Student: The target is an XRE family transcriptional regulator from Corynebacterium, or possibly one domain of it: MATDNTIIHPDQAHAARILLHVSEKTVGLKSGLGAETIEDFEHGQAELDDAQQEQLRTALEELGADFLPEDADHGYGVRRRYNARKVRALNKWEGEGGPAL

The starting design is a 68-residue minibinder: DEIKELKREYRITKAKEIAFIRLLKRLRRKGSKDSVMVAWAEQQIEILEMILSEKRVKFLDLIDARSQ

In silico complex, binder last:
């Protein structure tokens, strides 16, 4: 119960980073865990204690991840907090941030 | 207006990142073995990328608030 509903799994964290387009280094800095800890966790080489799990969750959620718990019909997952319309607006806004349109 | 200020901050941060990327390219082209300068430049780029990521999420949050 607690493992399935409250913790972030290695593949779940990896999927979140891919969806958010952020590096292990970015998550390591944001969470305070360091890039090596993130890498080891994602590859199944390390486990995170309760405090580290909260640090990871907070960092990924602040970067835009929406973690989905397992239920009767679906396994655990992750999605971006924002929809495709907002992503298109973001991409346009980022393009306008440079010296040339 | 918050979005305009965020865009200004984003552009400044991005310009700093570009400057460090250029520095890193120069260090590597010279074949430098100065691991301290390379590591320092890489760390600056990583910090700036984290800040840029935070600004991107802030933009998304601001357009959500305006749609309210």
């Amino acid at each position: 119960m607690a493992t399935d509903n409250t913790i972030i799994h290695p593949d779940q964290a990896h999927a979140a980073r891919i969806l958010l387009h952020v590096s292990e280094k970015t998550v390591g800095l944001k969470s305070g865990l360091g890039a090596e800890t993130i890498e080891d966790f994602e590859h199944g080489q390390a486990e995170l204690d309760d405090a580290q799990q909260e640090q990871l969750r907070t960092a990924l959620e602040e970067l835009g991840a929406d973690f989905l718990p397992e239920d009767a019909d679906h396994g655990y997952g992750v999605r971006r907090r924002y929809n495709a319309r907002k992503v298109r607006a973001l991409n346009k806004w980022e393009g306008e941030g440079g010296p040339a349109l | 207006d918050e979005i305009k200020e965020l865009k200004r901050e984003y552009r400044i941060t991005k310009a700093k990142e570009i400057a460090f990327i250029r520095l890193l390219k120069r260090l590597r082209r010279k074949g430098s073995k100065d691991s301290v300068m390379v590591a320092w430049a890489e760390q600056q780029i990583e910090i700036l990328e984290m800040i840029l990521s935070e600004k991107r999420v802030k933009f998304l949050d601001l357009i959500d608030a305006r749609s309210q």

Where do they meet?

Tutor: All the structures and outcomes here come from model predictions, not experiments. The site is mostly helical. On one side, the binder's L6, K7 and Y10 in helix 1 and F59 in helix 2 gather around target W93. Further along that target surface, binder L60 lies against Y82, K86 and L90. On the other side, binder M50 rests on target T26, L29 and K30. Salt bridges include binder E46 to target K25, E54 to K30, R56 to E94 and D64 to K86.

Student: E54→I: keep or toss, going by predicted binding?

Tutor: Toss; predicted binding worsens. E54, in helix 2, lies against target K30 and pairs with its charge. Isoleucine cannot make that salt bridge, which may be why the variant has no reliable placement on the target.

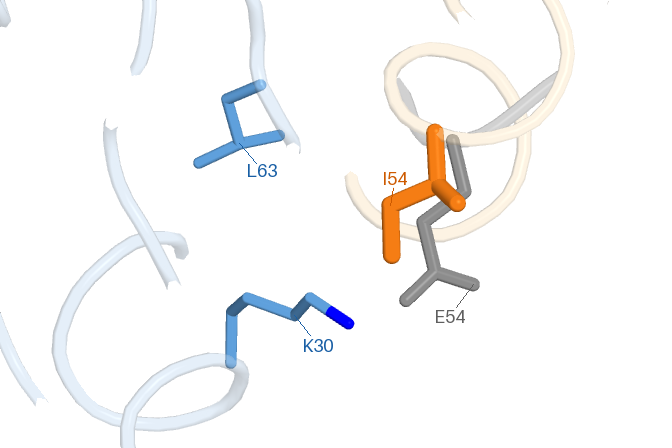
E54→I near target K30 and L63, with the old side chain gray, the new one orange and target residues blue. Throughout, dashed lines are the polar contacts of just the one model drawn; a bond that most other predictions lack is treated as absent in the text.

Student: Quick sanity check on F59→H: predicted gain, loss, or wash?

Tutor: Loss. F59 covers target A89, L90 and W93, a hydrophobic patch. Histidine's smaller, more polar ring probably suits it less well, and the modelled complex becomes uncertain.

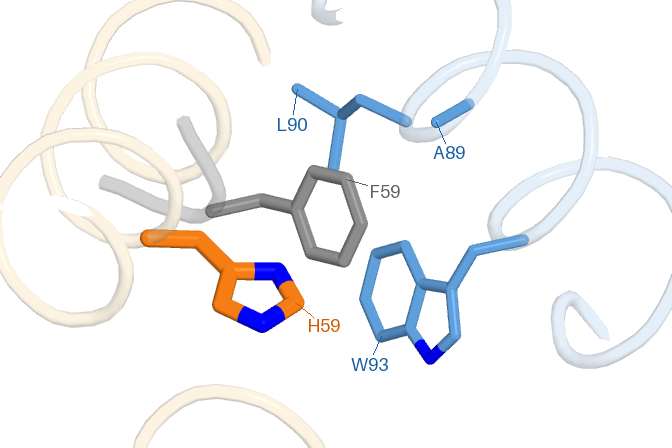
F59→H with target A89, L90 and W93.

Student: True or false: R11→V would boost the binder's predicted affinity.

Tutor: True, computed affinity goes up. In helix 1, R11 only grazes target G97 and G98, and valine only grazes G97, so the contacts don't explain the gain. The working design now carries V11.

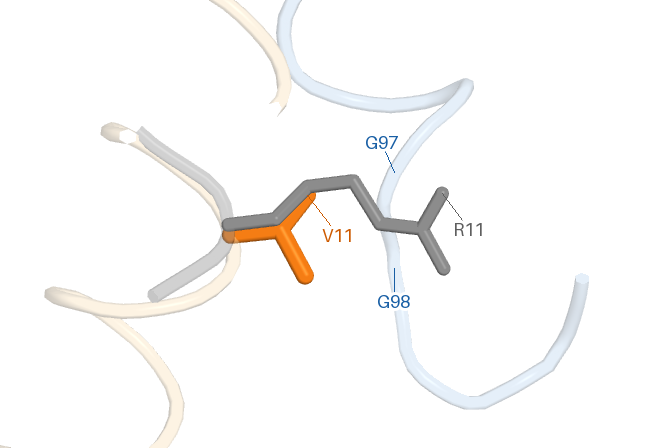
R11→V beside target G97 and G98.

Student: Label the variant with M50→E and F59→M as a predicted gain, loss, or neutral.

Tutor: A large loss, with no trustworthy binding arrangement. In helix 2, glutamate puts a charge where M50 meets target T26, L29 and K30, while methionine removes the ring from A89, L90 and W93. Either change could be responsible.

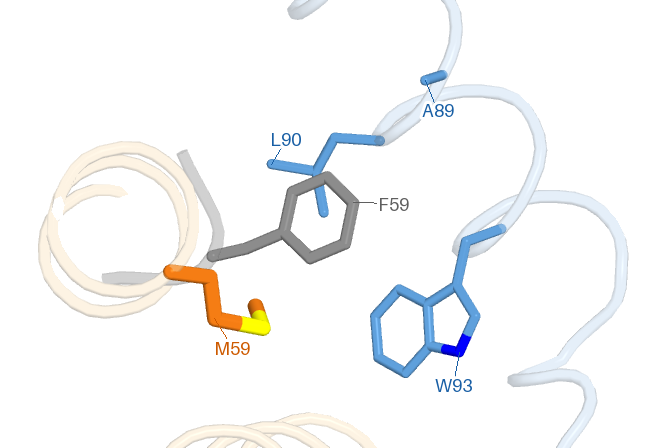
F59→M with target A89, L90 and W93.

Student: K7→S with I63→M: keep or toss?

Tutor: Toss; binding is predicted to weaken. K7 lies along target W93 and E96 and hydrogen-bonds to the backbone of W93 and E94, a reach serine probably lacks. I63, in helix 2, leans on target K86. The variant's placement is unclear, and the two effects can't be separated.

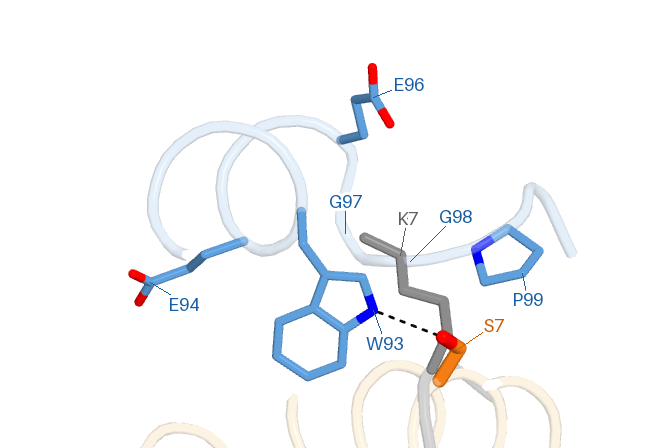
K7→S near target W93, E94, E96, G97, G98 and P99.

Student: What about Y10→F: gain, loss, or wash?

Tutor: A predicted gain. Phenylalanine keeps tyrosine's ring against target W93 and E94 but gives up the hydrogen bond to E94. The ring seems to be what matters; a hydroxyl must shed water to enter an interface, and its bond may not repay that cost. F10 joins V11 in the working design.

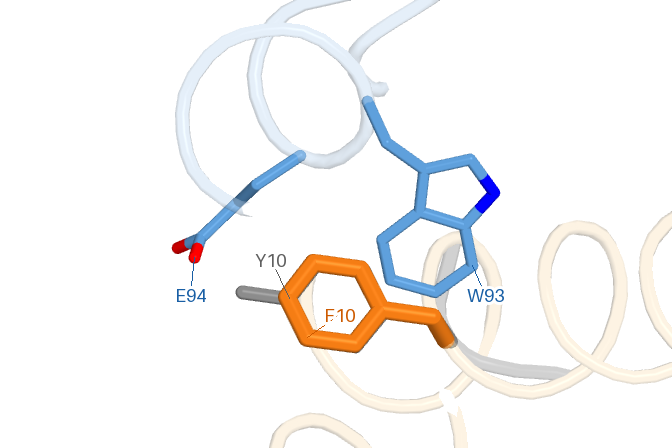
Y10→F against target W93 and E94.

Student: True or false: I63→T would raise affinity.

Tutor: False; predicted affinity goes down. I63 rests on target K86, whereas threonine makes no lasting contact, and neighbouring binder D64 stops packing against K86 too. Lysine has a long hydrocarbon stem, which the larger, nonpolar isoleucine probably covers better.

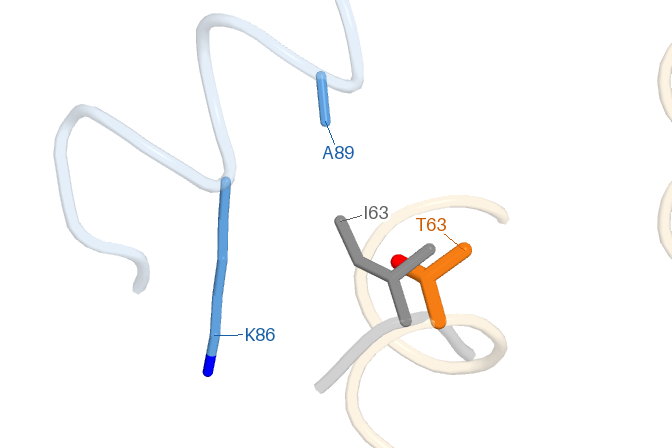
I63→T near target K86 and A89.

Student: How would you label S67→T?

Tutor: Neutral for predicted binding. S67, at the end of helix 2, just brushes target K86, and threonine has no consistent contact. There seems little to lose here. The working design keeps serine.

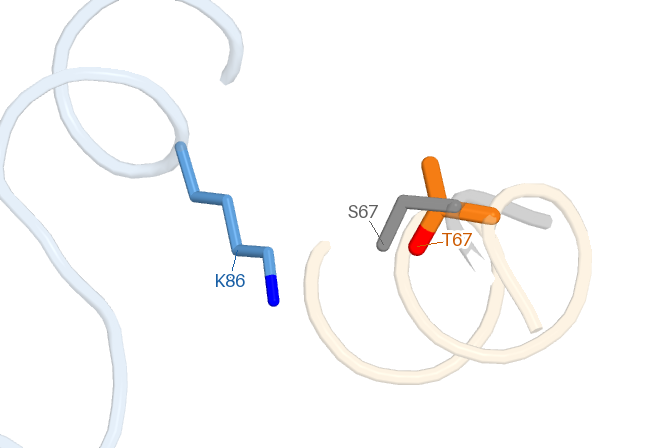
S67→T near target K86.

Student: L6→Y: keep or toss?

Tutor: Toss; predicted binding is far worse. L6 fits against target W93 from helix 1, and with tyrosine the binder has no convincing position. An aromatic ring can pair well with tryptophan, but this space may be too tight for one.

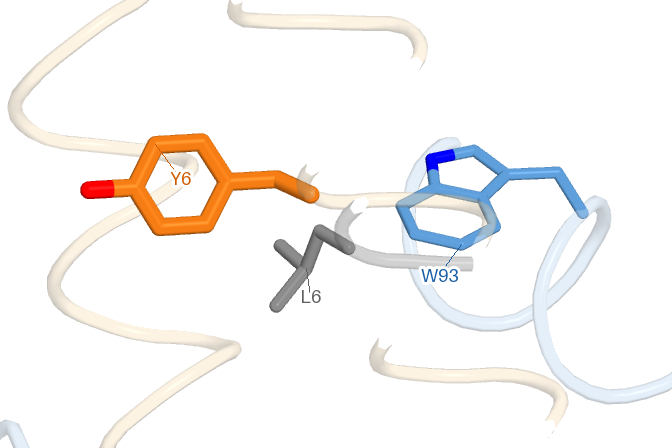
L6→Y beside target W93.

Student: Quick check on M50→R with L60→R: gain, loss, or wash?

Tutor: A large predicted loss, and the docking is uncertain. M50 sits on target T26, L29 and K30, and L60 on Y82, K86 and L90. Each arginine brings positive charge to a nonpolar contact beside a target lysine. Repulsion and the cost of burying charge are plausible causes, though neither mutation can be singled out.

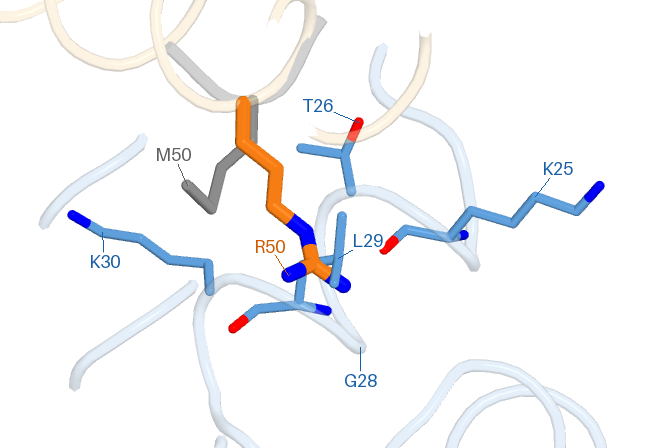
M50→R, with the variant overlaid on the earlier design's pose, near target K25, T26, G28, L29 and K30.

Student: True or false: V11→I would strengthen binding.

Tutor: False; computed affinity stays about level. In the working design V11 touches target P99, while isoleucine has no regular partner. That contact appears to count for little, and valine stays.

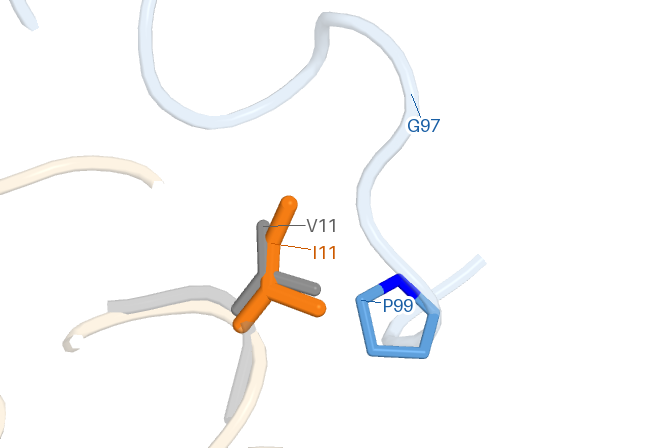
V11→I near target G97 and P99.

Student: Label S53→A with D61→E: gain, loss, or neutral?

Tutor: A predicted gain. Both are in helix 2. Alanine, like serine, only skims target V22, T26 and L63. D61 has a salt bridge to target R81 and a hydrogen bond to Y82, while E61 merely brushes Y82. Those contacts don't account for an improvement. Both new residues favor helices more than the old ones, which might help, but neither earns the credit alone. The working design takes both.

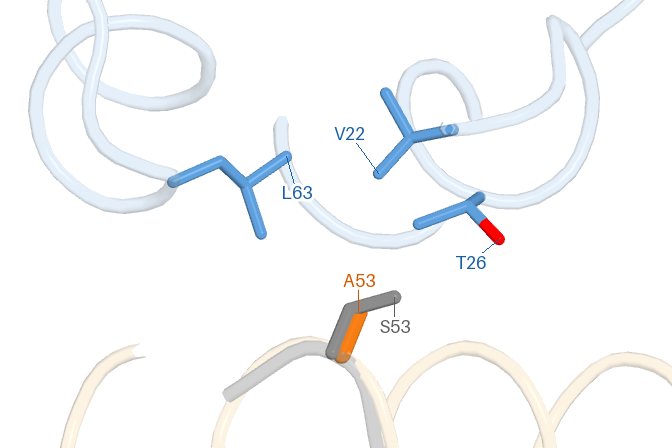
S53→A facing target V22, T26 and L63.

Student: Keep or toss I18→V?

Tutor: Either; predicted binding is essentially unaffected. Neither side chain at this helix 1 position holds a contact with the target, so trimming it probably leaves the interface alone. I18 stays.

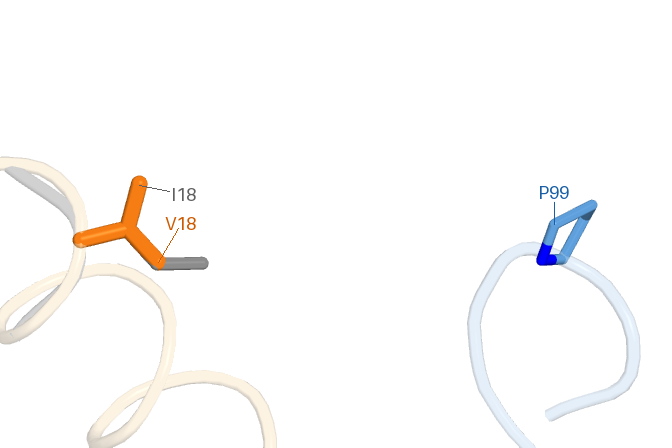
I18→V with target P99.

Student: Is F59→Y a gain, a loss, or a wash?

Tutor: A wash, by prediction. Tyrosine covers target A89, L90 and W93 just as phenylalanine does. Set beside histidine, that suggests the patch wants a six-membered aromatic ring and can accommodate a hydroxyl. The working design retains F59.

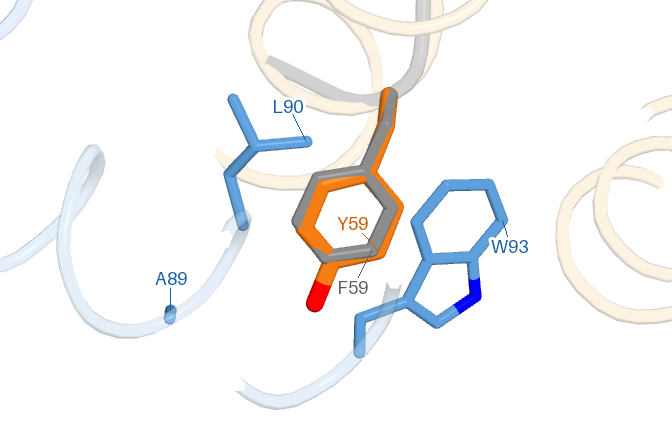
F59→Y with target A89, L90 and W93.

Student: True or false: L6→I with F59→L would boost affinity.

Tutor: False; predicted affinity falls sharply. I6 loses hold of target W93, and L59 reaches L90 but not A89 or W93. Binder I3 also leaves W93, and K7 loses its backbone bonds to W93 and E94. New contacts, from binder V11 to target W93, V57 to G64 and L60 to V87, don't compensate. Together the mutations appear to shift the binder, so shape seems to matter as well as hydrophobicity.

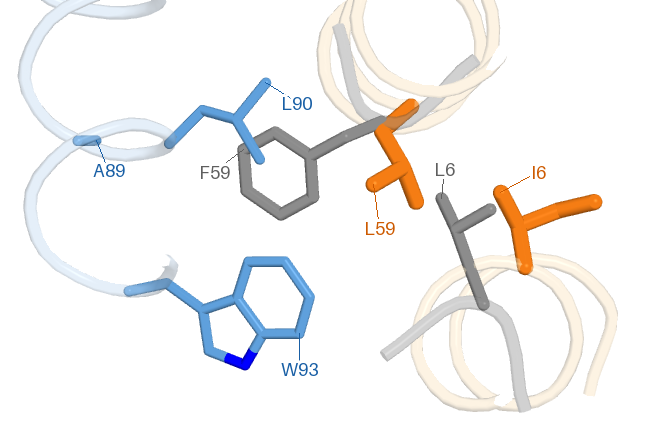
F59→L and L6→I with target A89, L90 and W93.

Student: Which label does F59→K get?

Tutor: Loss, and a large one in the prediction. Lysine still touches target L90 and W93 but misses A89, and binder I3 comes off W93. A flexible chain with a charged tip is probably a poor substitute for a broad, flat ring on this patch.

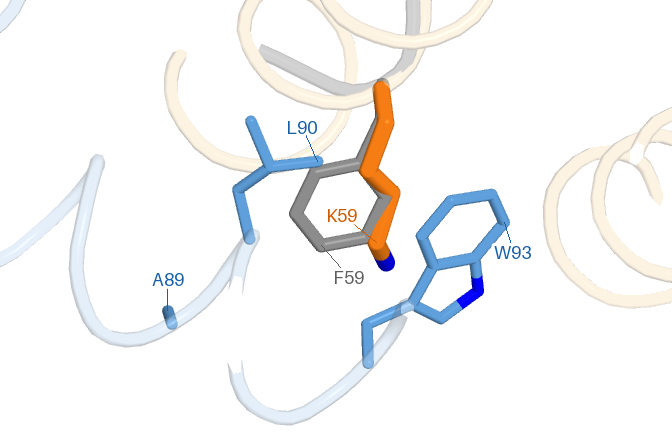
F59→K with target A89, L90 and W93.

Student: L60→I: keep or toss?

Tutor: Toss; modelled binding is much weaker. Isoleucine keeps target Y82 and K86 but loses L90. Binder I3's contact with W93 and D64's with Y82 also go. The two side chains are the same size, but isoleucine branches closer to the backbone, which may keep it from reaching L90 and unsettle the wider fit.

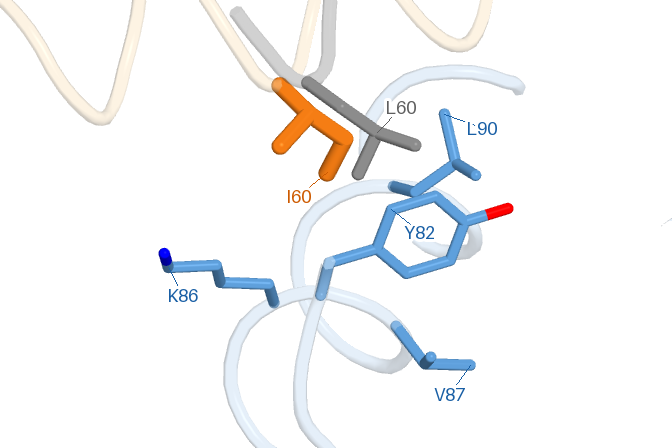
L60→I among target Y82, K86, V87 and L90.

Student: Sanity check on I47→T with A53→T: gain, loss, or wash?

Tutor: A predicted loss. Position 47, in helix 2, only grazes target L29 either way. T53 presses on target T26, where alanine sat lightly, and binder E54 stops packing against K30. Crowding at 53 is one possibility, but two threonines could also weaken the helix, so the cause stays open.

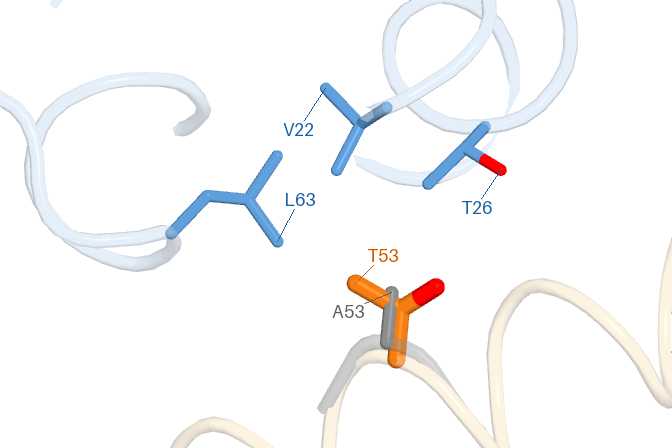
A53→T facing target V22, T26 and L63.

Student: True or false: L6→F with F59→L would improve affinity.

Tutor: False; computed affinity drops a long way. F6 makes no sustained target contact, and L59 keeps only L90. Again binder I3 leaves target W93 and K7 loses its backbone bonds, despite new contacts from V11 to W93 and V57 to G64, and a salt bridge from K14 to E94. Moving the ring from 59 to 6 doesn't preserve the fit. F59→L is common to both rearranged variants, but never appears alone.

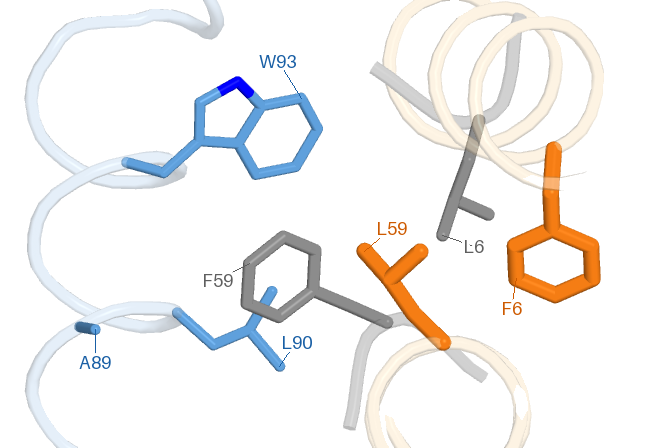
F59→L and L6→F with target A89, L90 and W93.

Student: So which design comes out best?

Tutor: The one carrying Y10→F, R11→V, S53→A and D61→E. Its predicted binding is far better than the starting design's, and its modelled interface is confident: DEIKELKREFVITKAKEIAFIRLLKRLRRKGSKDSVMVAWAEQQIEILEMILAEKRVKFLELIDARSQ

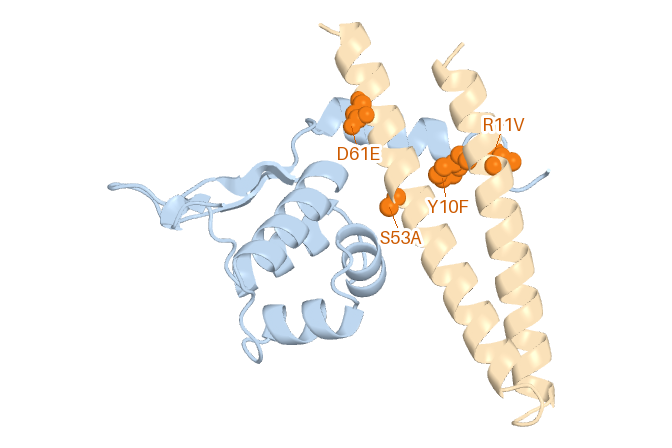
The final complex, with the target pale blue, the binder pale orange and side chains that differ from the start as orange spheres.

Student: What does this target want from a binder?

Tutor: The predictions favor a close hydrophobic fit around target W93 and L90. Binder I3, L6, K7, F10 and F59 surround W93, with K7 also bonding to the target backbone. They favor leucine at 6, phenylalanine over tyrosine at 10, and phenylalanine or tyrosine at 59. Leucine at 60 spans target Y82, K86 and L90, and isoleucine suits 63, against K86.

Across the site, they favor glutamate at 54 opposite target K30. M50 looks worth retaining, though it changes only alongside other mutations. Binder V57 on target L63, and the salt bridges from E46, R56 and D64, persist but are never probed directly. At the margins, valine or isoleucine serves at 11, alanine at 53 does well together with glutamate at 61, and 18 and 67 tolerate conservative swaps.

The predictions argue against charge in the hydrophobic contacts, tyrosine at 6, histidine at 59, threonine at 63 and giving up the acid at 54. They also warn against treating similar side chains as interchangeable: at 60, even isoleucine for leucine is expected to cost a great deal.